The site on this Thiotrichales protein, a ferrous iron transporter FeoA-like domain-containing protein, posed a mixed chemical problem. A binder had to satisfy the backbone of an exposed strand, cover the nonpolar side chains beside it, and accommodate a rim of arginines with an aspartate among them.

Target sequence: MTPQTGSVLALSQMHEAGLAHIHKIDTDTPTRIRLLGMGIGKGSHIEILRNRMGDIVMGSGNNRISLGRSITEHIVVHVKG

Starting minibinder, 76 residues: MSAVEEAELILKGEMILGHPDEKTGRLLSQISVESAKNFLNFLEDQRKRGAISAKEAEEAKAIINKLIERLKKLEQ

Co-folded model of the target and the binder:
């Protein structure tokens, strides 16, 4: 399945090499604040570098970030076209 | 990117960690003995789920154990 521009997915479902931006973060507030401190917030542009059953490594700017699936399941992204 | 490559970036301090603590659920983003040990548990989970091979898990864990030993000396 190849999502089109404007498609909305859980981050955990993104394919490797996929490009997206963060639409919203549906975690508890302490987790969302910590993600913001890591540079992960609404509107952040990301590239998926690895997806292993929901465990994601992604690039955002010059940073590389490893996120577990318990977090990536609750991050909603817009796929970039 | 492989789990070994991910572990190498963590060892170099070039990867930001976003894995919740096993006991508290709190996101452990700073590299420390605590977050490195949490990442070992994450690698074992991936091995158990079949997401990475036993060989890749062992190699990645060896890299993280090297990091833990280095960090323990600094925390002394």
């Amino acid at each position: 399945m190849t999502p089109q521009t404007g498609s909305v997915l859980a981050l955990s479902q993104m394919h490797e090499a996929g490009l997206a931006h963060i639409h919203k973060i549906d975690t508890d507030t302490p987790t969302r604040i910590r993600l913001l401190g890591m540079g992960i917030g609404k509107g952040s542009h990301i590239e998926i570098l690895r997806n292993r059953m929901g465990d994601i490594v992604m690039g955002s700017g010059n940073n590389r970030i490893s996120l577990g699936r318990s977090i990536t399941e609750h991050i909603v992204v817009h796929v970039k076209g | 990117m492989s789990a070994v490559e991910e572990a190498e970036l963590i060892l170099k301090g070039e990867m930001i960690l976003g894995h919740p603590d096993e006991k508290t659920g709190r996101l452990l983003s700073q590299i420390s003995v605590e977050s490195a040990k949490n990442f070992l548990n994450f690698l074992e989970d991936q091995r158990k789920r079949g997401a990475i091979s036993a060989k890749e898990a062992e190699e990645a864990k060896a890299i993280i154990n090297k990091l833990i030993e280095r960090l323990k000396k600094l925390e002394q």

In the starting model, binder I16 and G18 made backbone hydrogen bonds along target R64 to G68, while the binder's helices and loops met the surrounding surface. Every structure and outcome here reflects how a prediction model saw the interface, and none was measured in a lab. A script chose each mutation and applied it to the baseline, meaning the best design up to that point.

## Candidate 1: F42H

F42H came out ahead in the prediction and became the baseline. This position in the binder's second helix rested against target D55 with either ring, and binder M1 gained contacts with target L49 and R50. A polar histidine may be a better neighbor for a carboxylate than phenylalanine is.

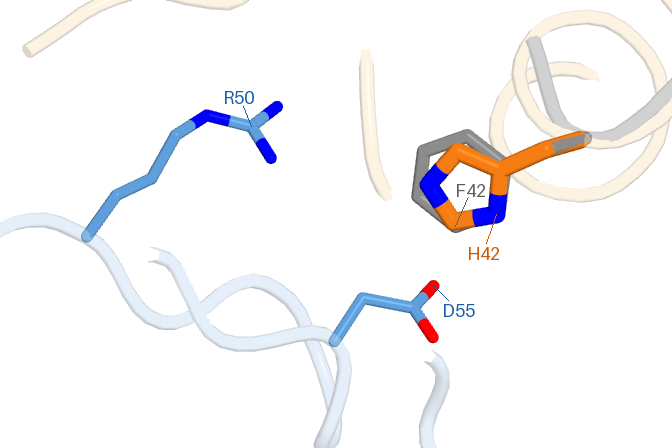
F42H near target R50 and D55, with the old side chain in gray, the new one in orange and target residues in blue. Here and below, any dashes link polar atoms that lie close in one sampled model; the text counts only contacts that most of the models share.

## Candidate 2: E14D

E14D came out behind and was dropped. The loop residue only grazed target R64 at either length. Elsewhere, binder M1 left target L49 and R50 for a hydrogen bond to R52, and binder R49 gained one to the backbone of target M53. The contacts at position 14 itself did not explain the result.

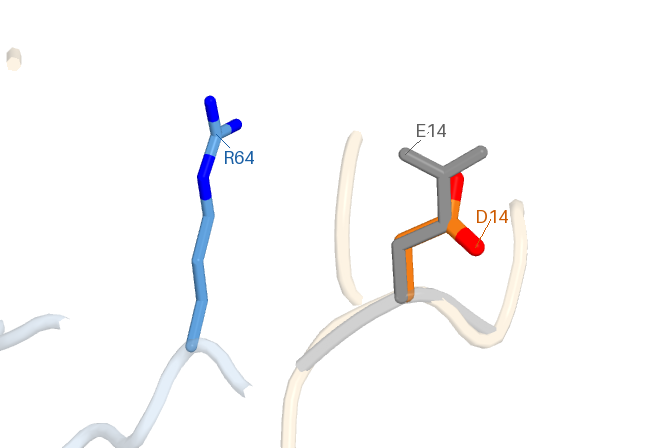
E14D beside target R64.

## Candidate 3: S2W

With S2W, the design fell far behind in the prediction. The serine, in the binder's N-terminal loop, had only brushed target R50. The variant could not be placed reliably, so crowding by the large indole was only a possible explanation.

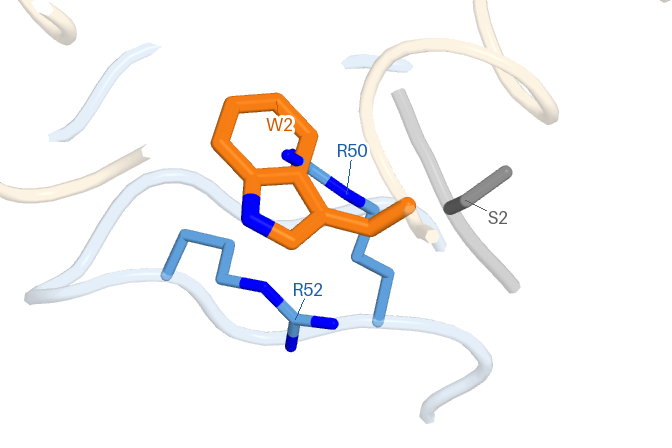
S2W overlaid on the earlier design's pose, with target R50 and R52.

## Candidate 4: I16E

I16E came out far behind the baseline. From the binder's strand, isoleucine had lain against target M38, N63 and I65. Glutamate kept the backbone hydrogen bonds to target R64 and S66 and still touched I65, but lost M38 and N63. Strand pairing apparently could not offset reduced packing and a charge in a largely nonpolar spot.

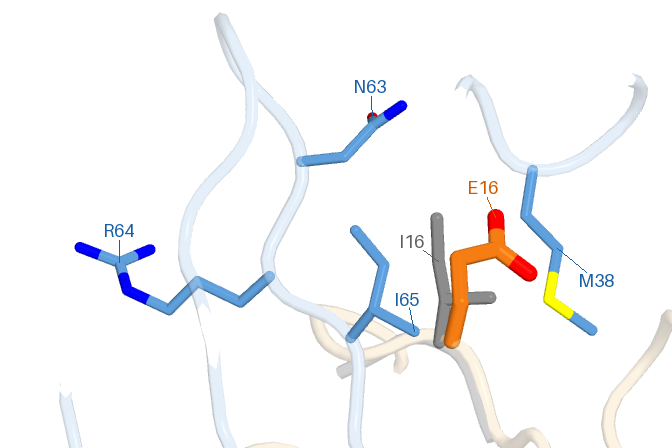
I16E among target M38, N63, R64 and I65.

## Candidate 5: A51M

The prediction put A51M far behind. Alanine, in the loop after the second helix, had sat against target R52 and M53. There may have been too little room for methionine, although the variant gave no dependable structure in which to check.

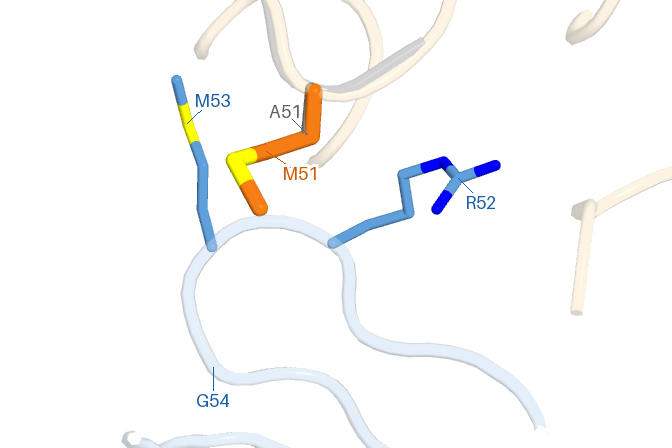
A51M superimposed on the earlier design's pose, near target R52, M53 and G54.

## Candidate 6: Q46E

Q46E came out ahead and joined F42H in the baseline. Glutamine in the second helix had hydrogen-bonded to target D55. Glutamate instead formed a salt bridge with target R52, which also engaged binder E6 and the M1 backbone. These gains presumably outweighed the cost of a negative charge close to D55.

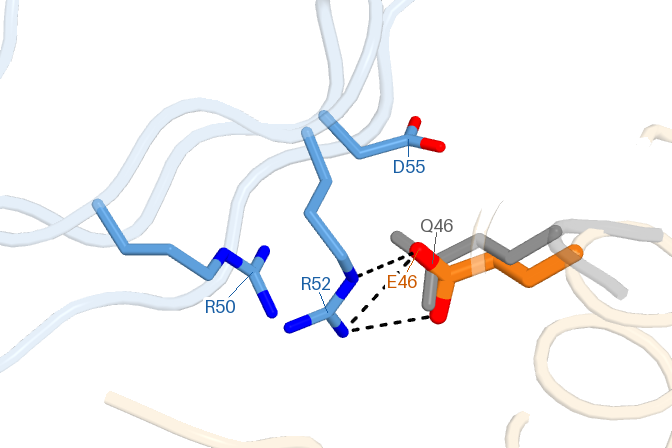
Q46E with target R50, R52 and D55.

## Candidate 7: R26W

R26W landed far behind in the prediction. The binder's loop arginine had leaned on target R34 despite their shared positive charge. Tryptophan removed that pairing, but the model no longer settled on a binding arrangement. Relieving an apparent repulsion was not enough, at least with so bulky a replacement.

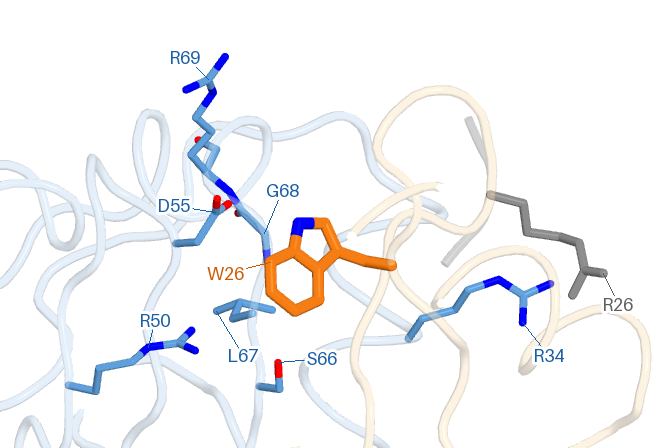
R26W laid onto the earlier design's pose, with target residues including R34, S66 and R69.

## Candidate 8: P20K

P20K came out about level with the baseline and was not kept. Lysine preserved the loop proline's contact with target I71 and also reached T31. The added contact brought no clear predicted benefit.

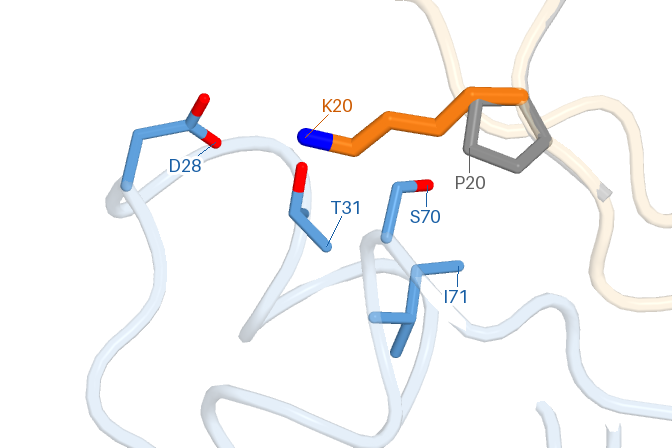
P20K near target D28, T31, S70 and I71.

## Candidate 9: P20L

At the same position, P20L came out behind. Leucine still touched target I71, and binder E46 gained a salt bridge to target R50, so the contacts offered no clear cause. Loss of proline's rigidity was unlikely to be the whole reason, since lysine had been tolerated.

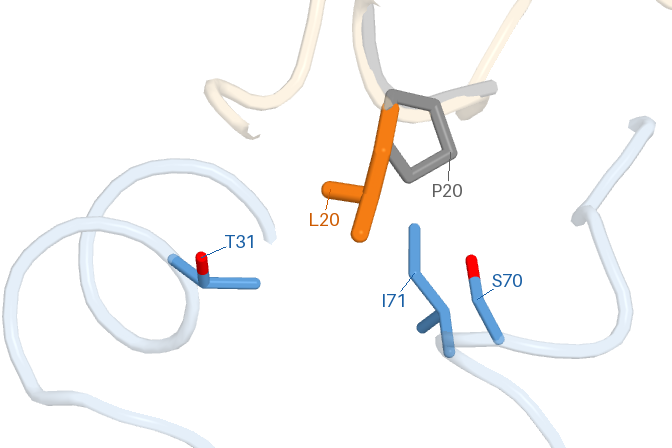
P20L alongside target T31, S70 and I71.

## Candidate 10: L27M

L27M finished behind in the prediction. The loop leucine had nestled among T31, R34, L35 and I71 on the target's helices. Methionine kept R34 and L35 but exchanged T31 and I71 for M38, with which binder S29 lost contact. The branched leucine probably fitted this patch better than a flexible, unbranched chain.

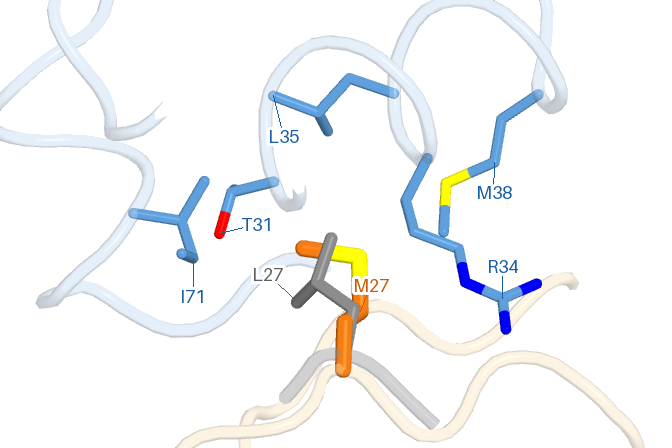
L27M among target T31, R34, L35, M38 and I71.

## Candidate 11: E6D

Shortening an acid in the first helix, E6D, left the design behind the baseline. Aspartate retained the salt bridges to target R50 and R52 but lost the packing against V57 and the hydrogen bond to S66. Contacts around the binder's N-terminus also rearranged. Glutamate's reach seemed to matter beyond its charge.

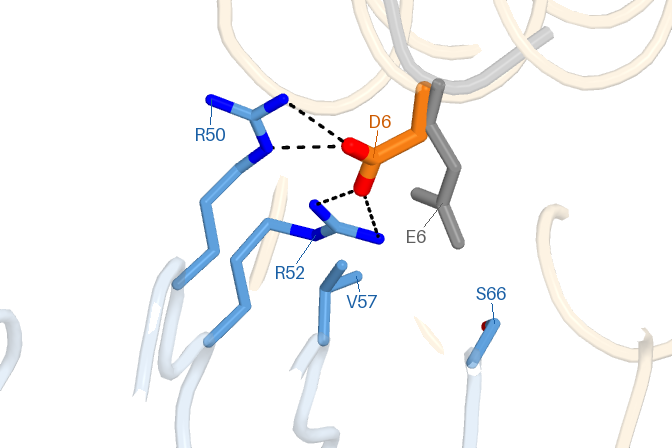
E6D with target R50, R52, V57 and S66.

## Candidate 12: E46F

E46F came out far behind in the prediction, with no trustworthy placement on the target. Phenylalanine could not supply glutamate's salt bridge to target R52, and a nonpolar ring was probably a poor match for these charged surroundings.

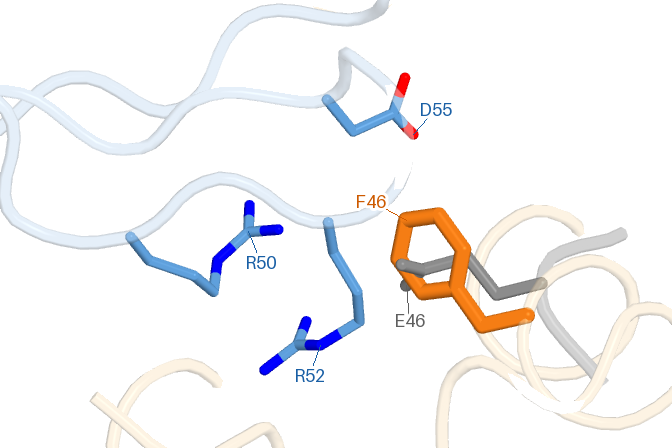
E46F near target R50, R52 and D55.

## Candidate 13: L27H

The L27H variant fell far behind. Its position on the target was too uncertain to show what replaced leucine's contacts with target T31, R34, L35 and I71. Taken with L27M, this suggested that the patch favored both leucine's shape and its nonpolar character.

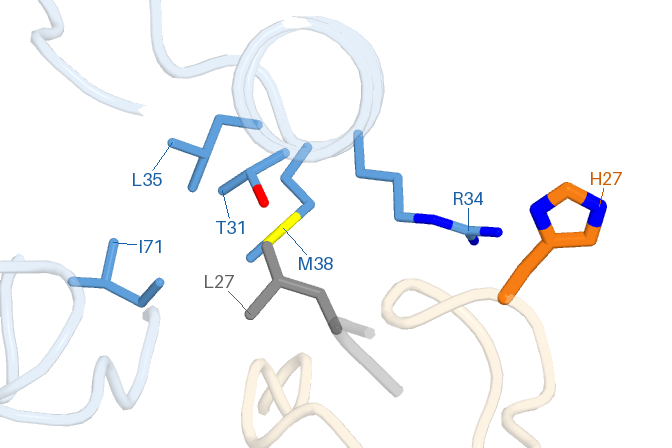
L27H overlaid on the earlier design's pose, amid target T31, R34, L35, M38 and I71.

## Candidate 14: E46Y

E46Y ended far behind in the prediction. Tyrosine lay against target R52, M53 and D55 and hydrogen-bonded to D55, but the salt bridge to R52 was gone. Target D55 also lost its salt bridge with binder R49 and its contact with binder H42. As with phenylalanine, an aromatic ring seemed unable to stand in for the charge pairing.

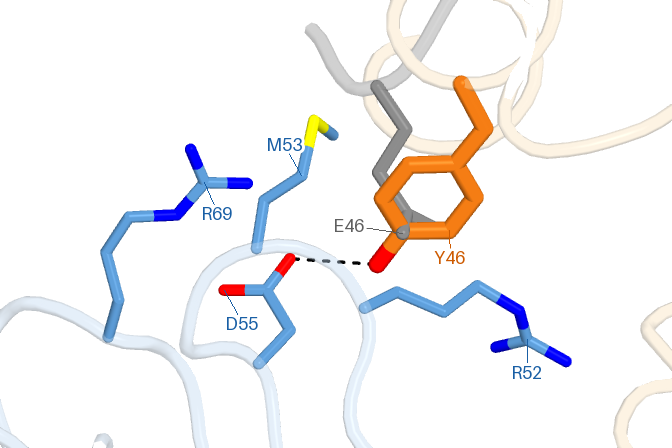
E46Y beside target R52, M53, D55 and R69.

## Candidate 15: H42F

The reversion H42F came out far behind, so histidine stayed. Phenylalanine still touched target D55, but binder G18 lost its backbone hydrogen bond to target G68, and binder M1 lost its bond to target R52. Histidine was thus favored with either glutamine or glutamate at binder position 46, though how it influenced those other contacts was unclear.

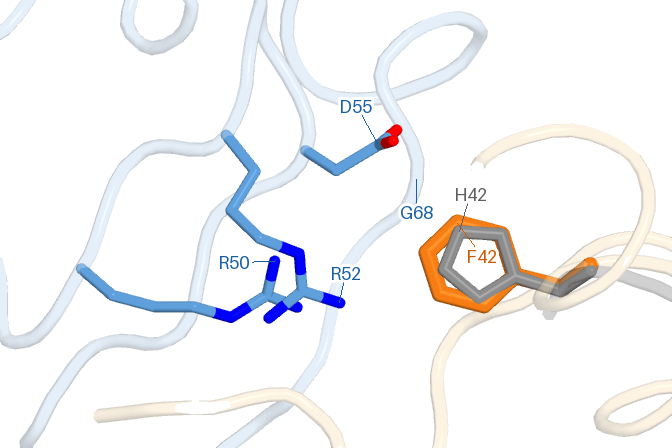
H42F with target R50, R52, D55 and G68.

## Candidate 16: I31R

I31R came out ahead in the prediction and was carried into the baseline. Neither side chain at this binder loop position made a persistent contact with the target, so the contacts did not account for the gain. An effect on the loop's own conformation was one possibility.

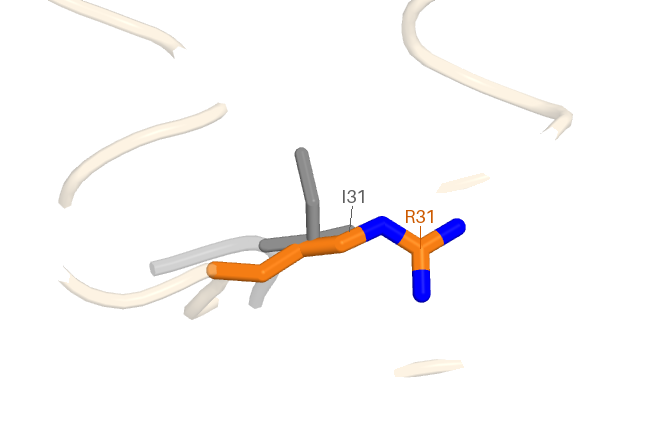
I31R, with no target residue close enough to be drawn.

## The resulting design

The best design overall carried I31R/F42H/Q46E. It came out far ahead of the start, with a confidently predicted interface.

Final sequence: MSAVEEAELILKGEMILGHPDEKTGRLLSQRSVESAKNFLNHLEDERKRGAISAKEAEEAKAIINKLIERLKKLEQ

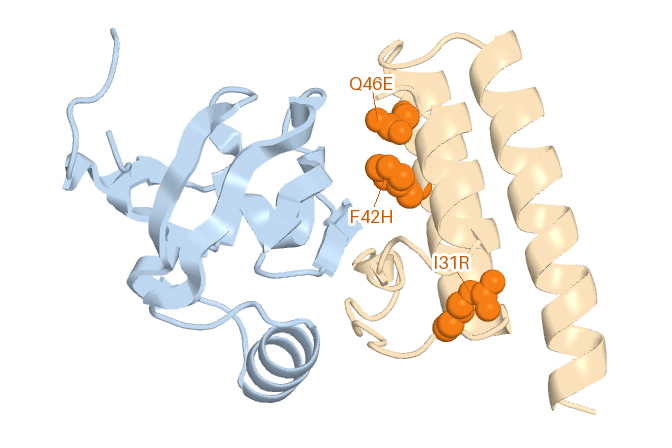
The whole final complex, with the target in pale blue, the binder in pale orange and the I31R/F42H/Q46E side chains as orange spheres.

## What the predictions favored

The modelled interface centered on backbone pairing of binder I16 and G18 with target R64, S66 and G68, flanked by nonpolar packing from binder M15, I16 and L27. The predictions favored branched hydrophobic residues at positions 16 and 27, with isoleucine against target M38 and I65, and leucine against target L35 and I71.

At the charged rim, they favored glutamate at binder position 6, long enough to reach target S66 while pairing with R50 and R52, and glutamate at position 46, also facing R52. Target D55 was best accompanied by histidine at binder position 42. Binder R49 and D45, never mutated, formed salt bridges with target D55 and R69, respectively. Away from the interface, arginine was preferred to isoleucine at binder position 31.

On the binder, the predictions argued against an acid at 16, a shorter acid at 6, methionine or histidine at 27, phenylalanine at 42, and phenylalanine or tyrosine at 46. The loops also called for restraint: aspartate at 14 and leucine at 20 were disfavored, and larger hydrophobic side chains at 2, 26 and 51 strongly so.